# Fitting an antibody to a Marinobacter MarR regulator

The surface this binder covers combines a short strand, the helix that follows it and parts of neighbouring loops, with exposed leucines set among charged side chains. It belongs to a MarR family winged helix-turn-helix transcriptional regulator from Marinobacter, and the binder is an antibody Fv. All structures and outcomes here come from computation, not from measurement.

Target sequence: MKLRTNGIVFQVAELRDNAYDHVSKELRRLGLDDLAPSHGLILITLYRERALSLKDLSVRINKKKSSTTELVDKLIRLGYVEKTASSEDQRVKLVRLTEKSLSHKQDFKALSDSVNGRLYQGFTAEDKRELMRLMNKALANYS

Starting design: VH: EVQLQESGPSLVKPSQTLSLTCSVTGDSIDNLFLSWIRKFPGNKLEYMGYIAYDGIINYHPSLKSRISITRDTSKNQYYLQLNSVTTEDTATYYCASTVGEVWGAGTTVTVSS VL: DIVLTQSPATLSVTPGDSVSLSCRASQSVSNSLHWYQQKSHESPRLLIKYAKRSESGIPSRFSGSGSGTDFTLSINSVETEDFGMYFCQQSKSKPYTFGGGTKLEIK

Predicted structure:
């Protein structure tokens, strides 16, 4: 394998595309083929953070608010999430999980484990930490 | 592994309040939807209501004036109260998680003088 | 309220037979239809969730099909342990409701 330091942008894109293909194949295997990888990211975020406004959710998943709205609208139509008024401000709508999402929680855990297991094959714990450190260092140059 | 167990009285007099507890092991109730379901003599099942992972509650409309579903996250328990019971409330009462992936063993409650 | 009508009310079969149990909803429940088995003196056991998703540990002879208003639970080659009550339940519209059940019994 030939390592070139000036090609990292292509390597990152190839990694992302291959990981997304893996996620899509796993969603089909689990009978969740009505979902795209970005829907899974929304659900995983909500499993962790419980309920979020569309604004906060768009920040968490690093997508425009309009794109986030489209993803959430599909999740609502499929019954995975719903909107409810915030108890603190009735004008604010929060996106929250339904019982359907909780019924599939183990499917999404298995999906996450499958993707991370493939990604980190052959990695030590130190390798994982160093990868994240160097990725964050590079990302800081564009902020 | 999530496990559920109902507890409470097996006999309640008419007009009194039926109070049941669902004790949960294997997960925090902050992560669960919990339903109360009862089975009448004659094998008829009724979905009484639920409490969501975030505390949002839904009751069957026919019970709404008499039912209360609550929880205590520090004890990892759910509670059912049914006020002003009649003999028509005689049933086996179950707690169940989410869409019924896990059920308690059930507790039979007879409402009789 | 969405009414779930199960048929037949009783189904008498010999072990080894293959059977189909019907659940019909008074209006569409999409795929929010679940199947339970309840044997004498036991709690209900989830077999199939969301019309066709088998629960972990359920034998492969059980399968679910349908969407909207018409749903079927199929049992290929009934075993003696399968006898008991079968219920469908919808979770599309509140209040959530159960069907009246089908009793599967030995012929």
């Amino acid at each position: 394998m030939k390592l070139r330091t000036n090609g990292i942008v292509f390597q990152v894109a190839e990694l992302r595309d291959n990981a997304y293909d893996h996620v899509s194949k796993e969603l089909r295997r689990l009978g969740l083929d009505d979902l795209a990888p970005s829907h899974g990211l929304i659900l995983i975020t909500l499993y962790r953070e419980r309920a979020l406004s569309l604004k906060d959710l768009s920040v968490r998943i690093n997508k425009k608010k309009s794109s986030t709205t489209e993803l959430v609208d599909k999740l609502i139509r499929l019954g995975y999430v719903e909107k409810t008024a915030s108890s603190e401000d009735q004008r604010v709508k929060l996106v929250r999980l339904t019982e359907k999402s909780l019924s599939h929680k183990q499917d999404f855990k298995a999906l996450s484990d499958s993707v991370n297991g493939r990604l980190y094959q052959g990695f030590t714990a130190e390798d994982k930490r160093e990868l994240m450190r160097l990725m964050n260092k590079a990302l800081a140059n564009y902020s | 592994e999530v496990q559920l167990q109902e507890s409470g009285p097996s006999l309640v007099k008419p007009s009194q309040t039926l109070s049941l507890t669902c004790s949960v092991t294997g997960d925090s109730i902050d992560n669960l939807f919990l339903s109360w379901i009862r089975k009448f003599p004659g094998n008829k099942l009724e979905y009484m209501g639920y409490i969501a992972y975030d505390g949002i509650i839904n009751y069957h409309p026919s019970l709404k004036s008499r039912i209360s579903i609550t929880r205590d996250t520090s004890k990892n328990q759910y509670y059912l109260q049914l006020n002003s019971v009649t003999t028509e409330d005689t049933a086996t009462y179950y707690c169940a998680s989410t869409v019924g992936e896990v059920w308690g063993a059930g507790t039979t409650v007879t409402v009789s003088s | 309220d969405i009414v779930l009508t199960q048929s037949p009310a009783t189904l008498s079969v010999t072990p080894g037979d293959s059977v189909s149990l019907s659940c019909r909803a008074s209006q569409s429940v999409s795929n929010s239809l679940h199947w339970y088995q309840q044997k004498s003196h036991e709690s209900p056991r989830l077999l199939i969730k969301y019309a066709k998703r088998s629960e972990s540990g359920i034998p492969s002879r059980f399968s679910g099909s349908g969407s909207g208003t018409d749903f079927t639970l199929s049992i290929n080659s009934v075993e003696t342990e399968d006898f008991g009550m079968y219920f469908c339940q919808q979770s599309k519209s509140k209040p959530y409701t159960f069907g009246g059940g089908t009793k599967l019994e030995i012929k």

Numbering runs sequentially along each chain and follows no antibody scheme. Binder residues are marked VH or VL, and the design serving as the basis for each mutant is called the running best.

At the start, VH covers the target's Arg50 and its stretch from Arg96 to Ser103. VL lies along the target helix, meeting Glu99, Lys100, Ser103, His104 and Asp107.

## 1. What does VL Asn31Asp do in CDR-L1?

The mutant ranks better than the starting design and becomes the running best. The asparagine only grazes target Lys100, whereas the aspartate forms a salt bridge with it. The two side chains are nearly the same size, so the gain probably comes from placing a negative charge beside the lysine without demanding more room.

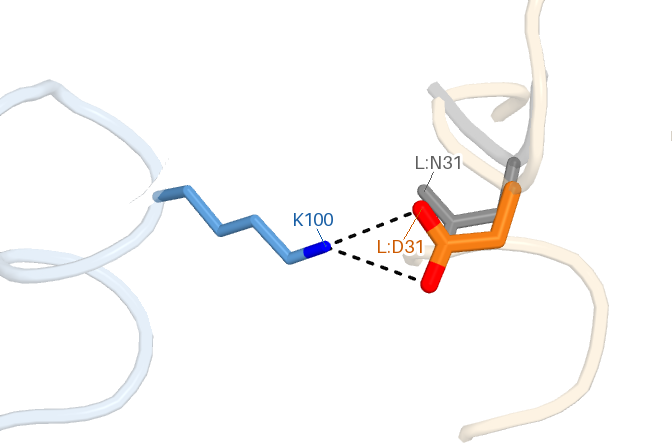
VL Asn31Asp beside target Lys100, with the old side chain in gray, the new one in orange and the target in blue. Each close-up shows one of several predicted models, with close polar atoms joined by dashes; only those that persist from model to model count as bonds in the text.

## 2. What if VH Asn31Leu, VH Thr98Arg and VL Lys49His come together?

This mutant ranks far worse and is set aside. In the running best, VH Asn31 in CDR-H1 brushes target Arg50, Leu102 and Lys105, while VH Thr98 in CDR-H3 rests against target Leu102 and Ser103. The framework residue VL Lys49 hydrogen-bonds to that serine's backbone and side chain.

The mutant cannot be placed reliably on the target. A long, charged arginine may not fit where threonine sat, but the effects of the three substitutions cannot be separated.

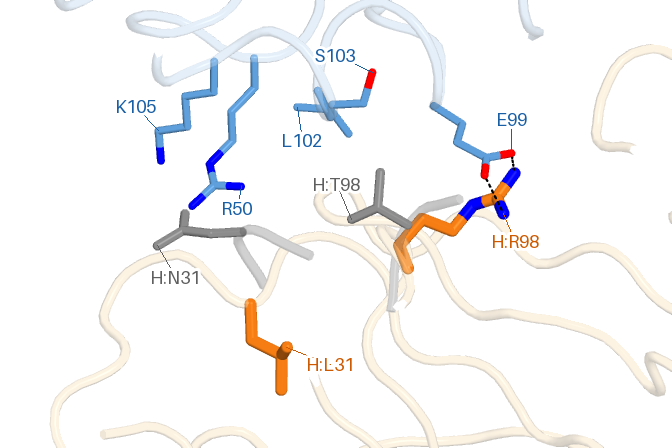
VH Thr98Arg and VH Asn31Leu with target Arg50, Glu99, Leu102, Ser103 and Lys105.

## 3. How does VH Phe33Ala fare in CDR-H1?

It is predicted to bind far more weakly, so phenylalanine stays. In the running best the ring lies against target Glu99, near the start of the helix. With alanine, no convincing complex emerges. Cutting the ring back to a methyl group probably removes a surface that helps seat VH.

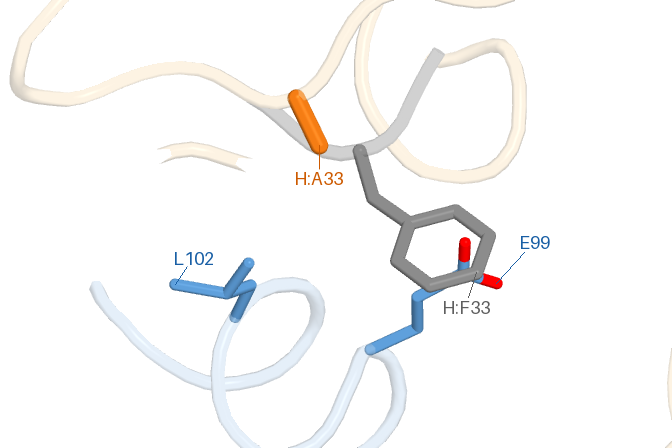
VH Phe33Ala near target Glu99 and Leu102.

## 4. What follows from VL Arg53Asn in CDR-L2?

The substitution is expected to reduce affinity sharply and is not kept. The arginine forms a salt bridge with target Asp107, lies against His104 and hydrogen-bonds to the backbone of Leu30. Asparagine, shorter and neutral, merely skims target Leu30, Gly31 and His104.

VL Tyr50 also loses its packing against target His104, and a new contact between VH Val99 and target Ser103 does not compensate. Both reach and positive charge seem useful here.

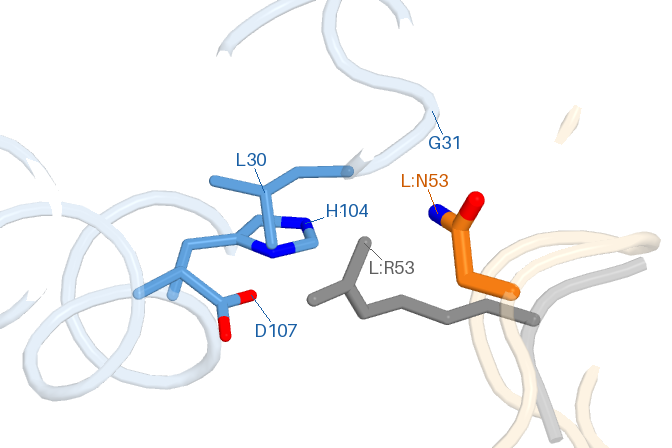
VL Arg53Asn among target Leu30, Gly31, His104 and Asp107.

## 5. Where do VH Phe33Leu, VH Tyr53Arg and VH Ile56Arg lead?

They rank far worse, and the running best stands. Beforehand, VH Phe33 meets target Glu99 and VH Ile56 leans on target Arg96. VH Tyr53, in CDR-H2, nestles against target Arg50, Leu97 and Leu102 and hydrogen-bonds to the Leu97 backbone.

The mutant has no dependable placement. Adding arginines near the target's own arginines plausibly causes repulsion, though the loss of the aromatic rings could matter as much.

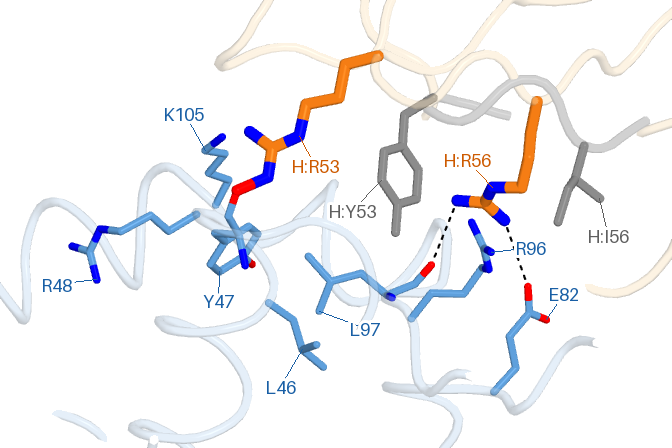
VH Tyr53Arg and VH Ile56Arg with target residues including Glu82, Arg96, Leu97 and Lys105.

## 6. What about VH Tyr53Gln, VH Asp54Gln and VL Tyr50Arg?

The combination is predicted to impair binding severely and is dropped. It removes the VH Tyr53 ring from the target's leucines and neutralises VH Asp54, the salt-bridge partner of target Arg96. It also replaces VL Tyr50, which lies over target Lys100 and His104, with a positive side chain. Any of these could be costly, and the resulting complex is too uncertain to say which.

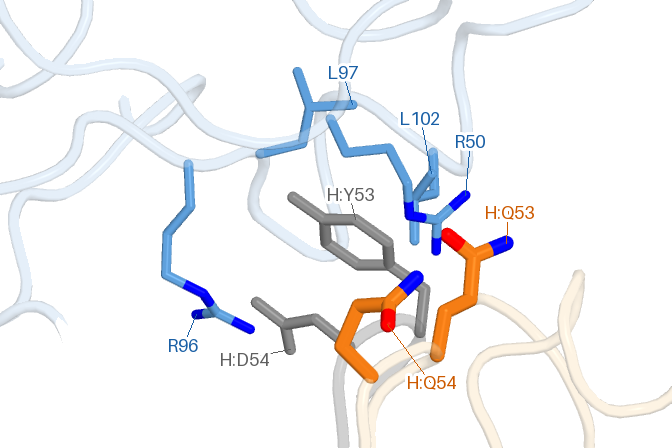
VH Tyr53Gln and VH Asp54Gln laid onto the earlier design's pose, with target Arg50, Arg96, Leu97 and Leu102.

## 7. What happens with VH Asp54Trp in CDR-H2?

The mutant ranks far worse, so aspartate remains. Tryptophan cannot reproduce the salt bridge to target Arg96, and the Fv no longer settles into a clear position. The missing charge is a likely cause, although a large ring might also crowd the target strand.

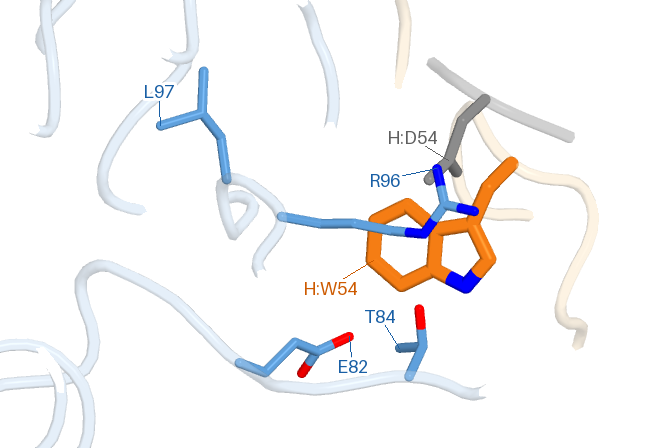
VH Asp54Trp with target Glu82, Thr84, Arg96 and Leu97.

## 8. How does VH Tyr53Met compare?

Methionine is expected to reduce affinity and is not carried forward. It preserves the packing against target Leu97 and Leu102, as suits a hydrophobic side chain. However, it gives up the tyrosine's contact with target Arg50 and its hydrogen bond to the Leu97 backbone. Covering the leucines appears to be only part of this position's job.

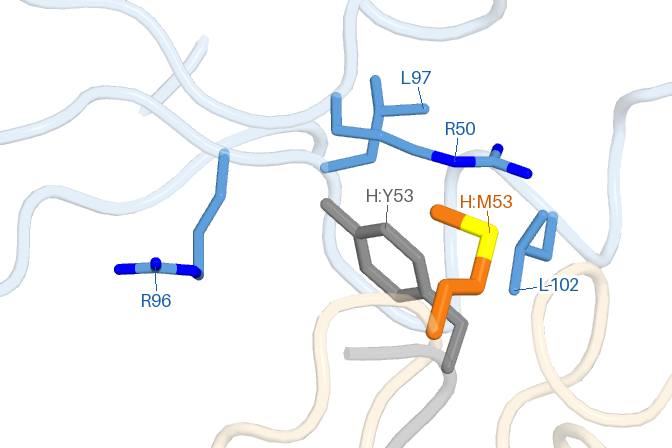
VH Tyr53Met with target Arg50, Arg96, Leu97 and Leu102.

## 9. What does VH Phe33Ser change?

A large loss of affinity is predicted, and the running best is unchanged. Serine trades the ring's packing against target Glu99 for a hydrogen bond to it. VH Thr98 shifts from target Leu102 and Ser103 to Glu99, and VL Tyr50 comes off target His104.

Meanwhile, VH Val99 gains contact with target Ser103, and VL Arg53 hydrogen-bonds to target His104. Taken with the alanine result, this suggests that new polar contacts do not make up for the ring's bulk.

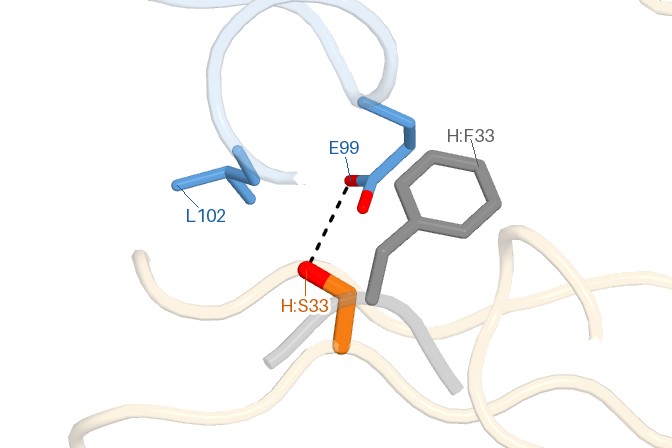
VH Phe33Ser near target Glu99 and Leu102.

## 10. And VH Tyr53Asn?

This mutant ranks worse, so tyrosine stays. The asparagine still touches target Leu102, and its backbone hydrogen-bonds to target Arg50. Gone are the packing against target Arg50 and Leu97 and the bond to the Leu97 backbone. Methionine offers hydrophobic surface and asparagine offers polarity, but the site seems to prefer tyrosine's combination of a broad ring and a polar tip.

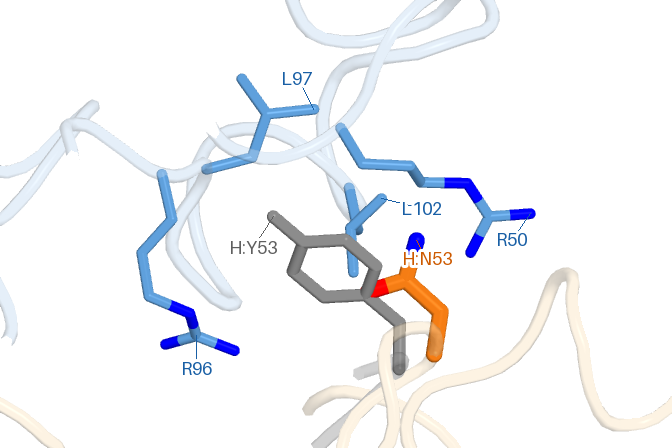
VH Tyr53Asn with target Arg50, Arg96, Leu97 and Leu102.

## 11. What does VH Phe33Tyr change?

The mutant is predicted to bind more tightly and becomes the running best, with VL Asp31 retained. Where phenylalanine rests only on target Glu99, tyrosine lies against target Thr98, Glu99 and Leu102. It also hydrogen-bonds to target Arg96 and the backbone of Leu97.

Serine carries a hydroxyl too, but tyrosine holds it at the far end of a ring. That probably lets it reach the strand while filling the space that alanine and serine leave empty.

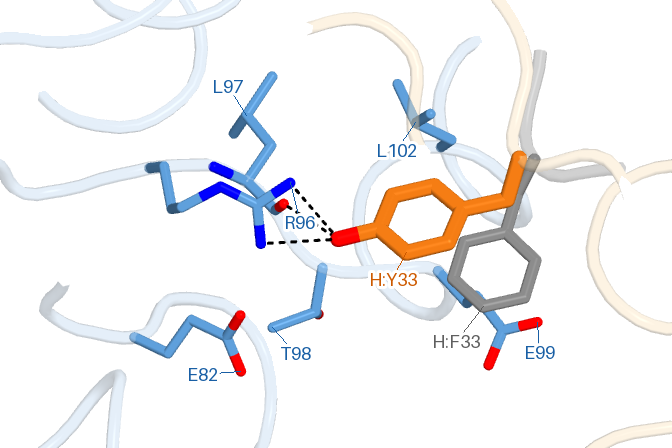
VH Phe33Tyr with target Glu82, Arg96, Leu97, Thr98, Glu99 and Leu102.

## 12. How does VH Ala52Lys fare in CDR-H2?

It ranks far worse and is discarded. The alanine makes only glancing contact with target Arg96, and with lysine no trustworthy arrangement is found. A long, positive side chain could both crowd and repel that arginine. A residue that contributes little contact may still need to be small.

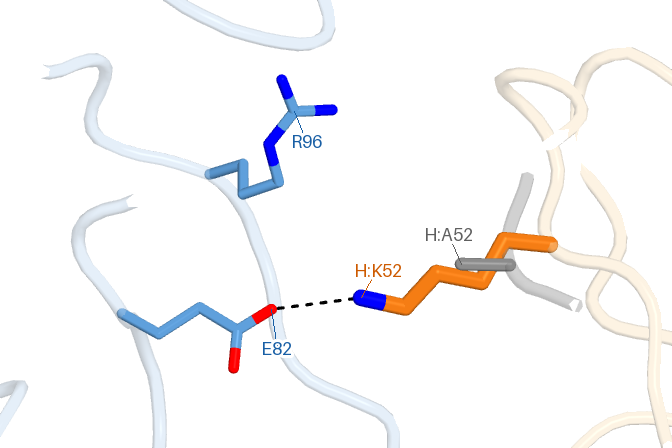
VH Ala52Lys near target Glu82 and Arg96.

## 13. What comes of VL Tyr50His in CDR-L2?

Histidine is predicted to impair binding, and tyrosine is retained. The smaller ring still covers target Lys100 and His104, but a hydrogen bond to target Ser103 replaces the one to the Lys100 backbone.

Elsewhere, VH Ile56 leaves target Thr84, and VH Glu101 and VL Lys49 lose their bonds to the target Ser103 side chain, while VH Val99 gains contact with that serine. Tyrosine's longer reach may seat the Fv better along the helix.

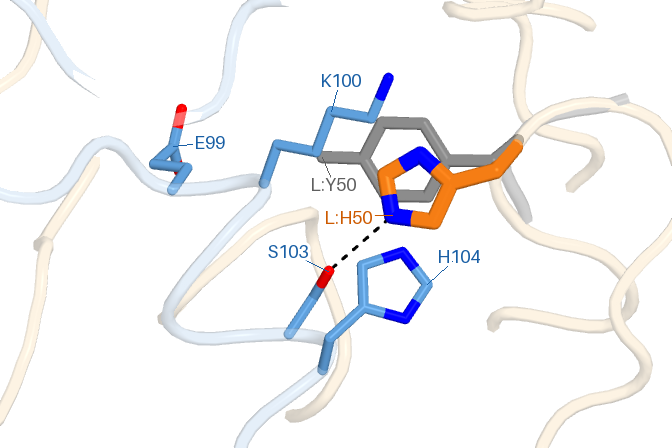
VL Tyr50His with target Glu99, Lys100, Ser103 and His104.

## 14. What is the effect of VH Leu32Gly in CDR-H1?

Much weaker binding is predicted, so leucine stays. Either residue only brushes target Leu102, and direct contact therefore does not explain the result.

The differences lie elsewhere: VH Tyr53 loses its bond to the target Arg50 backbone, VH Glu101 and VL Lys49 lose theirs to the target Ser103 side chain, and VH Val99 moves against that serine. Glycine may loosen the loop that presents the neighbouring VH Tyr33.

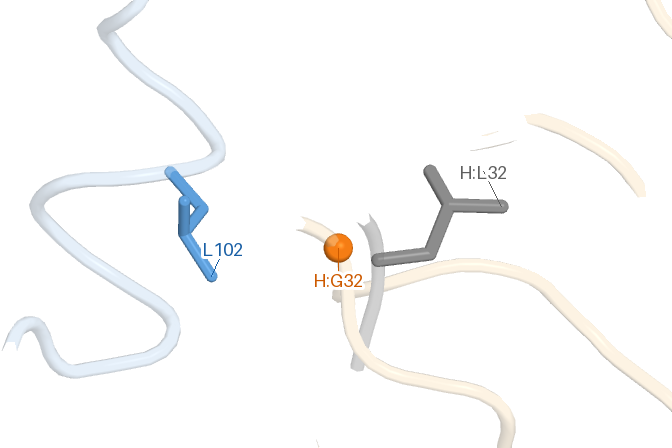
VH Leu32Gly beside target Leu102.

## 15. What if VH Tyr33Arg, VH Tyr53Asp and VL Arg53His are combined?

The mutant ranks far worse, and none of its substitutions is kept. In the running best, both VH tyrosines bond to the target Leu97 backbone and cover Leu102, while VL Arg53 engages target Leu30, His104 and Asp107.

The new contacts cannot be assigned with confidence. Charged side chains probably suit the leucine patch poorly, and histidine is an unlikely salt-bridge partner, but no single substitution can be blamed.

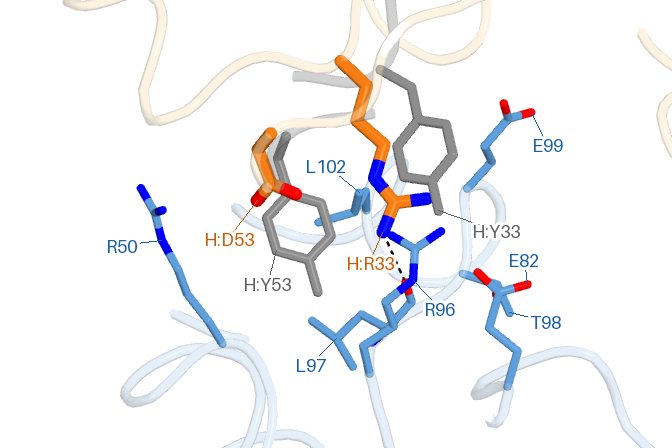
VH Tyr33Arg and VH Tyr53Asp with target residues including Arg50, Arg96, Leu97, Glu99 and Leu102.

## 16. What if VH Asp30Thr, VH Glu101Arg and VL Lys94Met are combined?

Together they are expected to enhance affinity, and all three enter the running best. VH Thr30 in CDR-H1 keeps the aspartate's hydrogen bond to target Arg50, which uses the binder's backbone. VH Glu101 in CDR-H3 bonds to target Ser103 and VL Lys94 in CDR-L3 grazes target Glu82, yet neither replacement makes a lasting contact. VL Lys49 also loses its bond to the target Ser103 side chain.

These contacts do not explain the gain, and the credit belongs to the group. They do suggest that hydrogen bonds to the serine's side chain are dispensable.

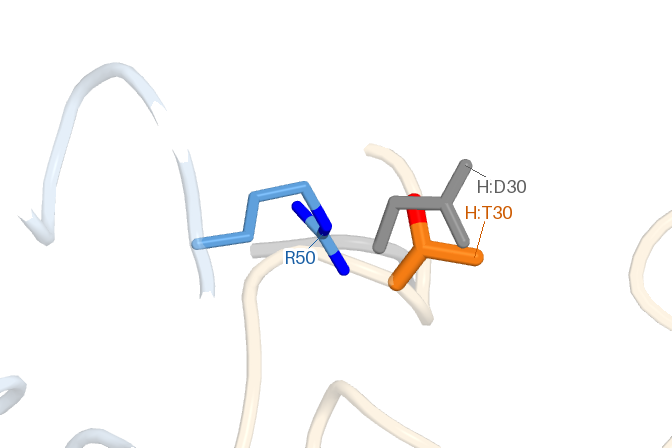
VH Asp30Thr beside target Arg50.

## 17. What does VH Leu34Tyr do in CDR-H1?

The mutant ranks about the same, and the running best keeps its leucine. Neither side chain holds a contact with the target. VH Tyr53 picks up packing against target Arg96, and VH Thr98 against target Glu99, without evident benefit.

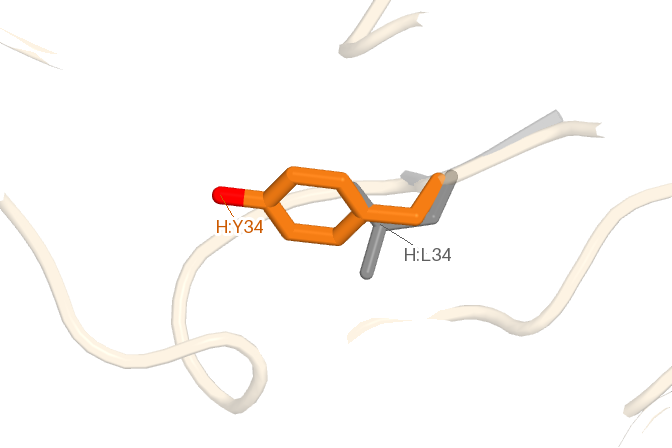
VH Leu34Tyr, with no target residue close enough to be drawn.

## Which design emerges?

The overall best is the mutant from trial 16. It carries VH Asp30Thr, VH Phe33Tyr, VH Glu101Arg, VL Asn31Asp and VL Lys94Met. It ranks far better than the starting design, and its interface is predicted with confidence.

Final design: VH: EVQLQESGPSLVKPSQTLSLTCSVTGDSITNLYLSWIRKFPGNKLEYMGYIAYDGIINYHPSLKSRISITRDTSKNQYYLQLNSVTTEDTATYYCASTVGRVWGAGTTVTVSS VL: DIVLTQSPATLSVTPGDSVSLSCRASQSVSDSLHWYQQKSHESPRLLIKYAKRSESGIPSRFSGSGSGTDFTLSINSVETEDFGMYFCQQSKSMPYTFGGGTKLEIK

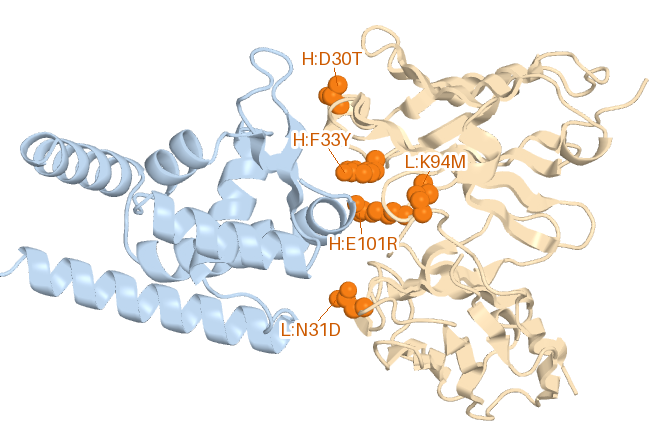
The whole final complex, with the target in pale blue, the binder in pale orange and the side chains that differ from the start as orange spheres.

## What does this target want from a binder?

The predictions favor tyrosines at VH positions 33 and 53, where the rings cover the area around target Leu102 and the hydroxyls can reach the Leu97 backbone. They also prefer tyrosine to histidine at VL position 50, over target Lys100 and His104. Around these rings they favor complementary charges: VH Asp54 for target Arg96, VL Asp31 for target Lys100, and the long VL Arg53 for target Asp107.

Supporting positions appear to matter as well, with alanine preferred to lysine at VH position 52 and leucine to glycine at VH position 32. On these predictions, a designer should avoid shrinking the interface rings, breaking the salt bridges, or bringing bulky or positive side chains into CDR-H2 beside target Arg96.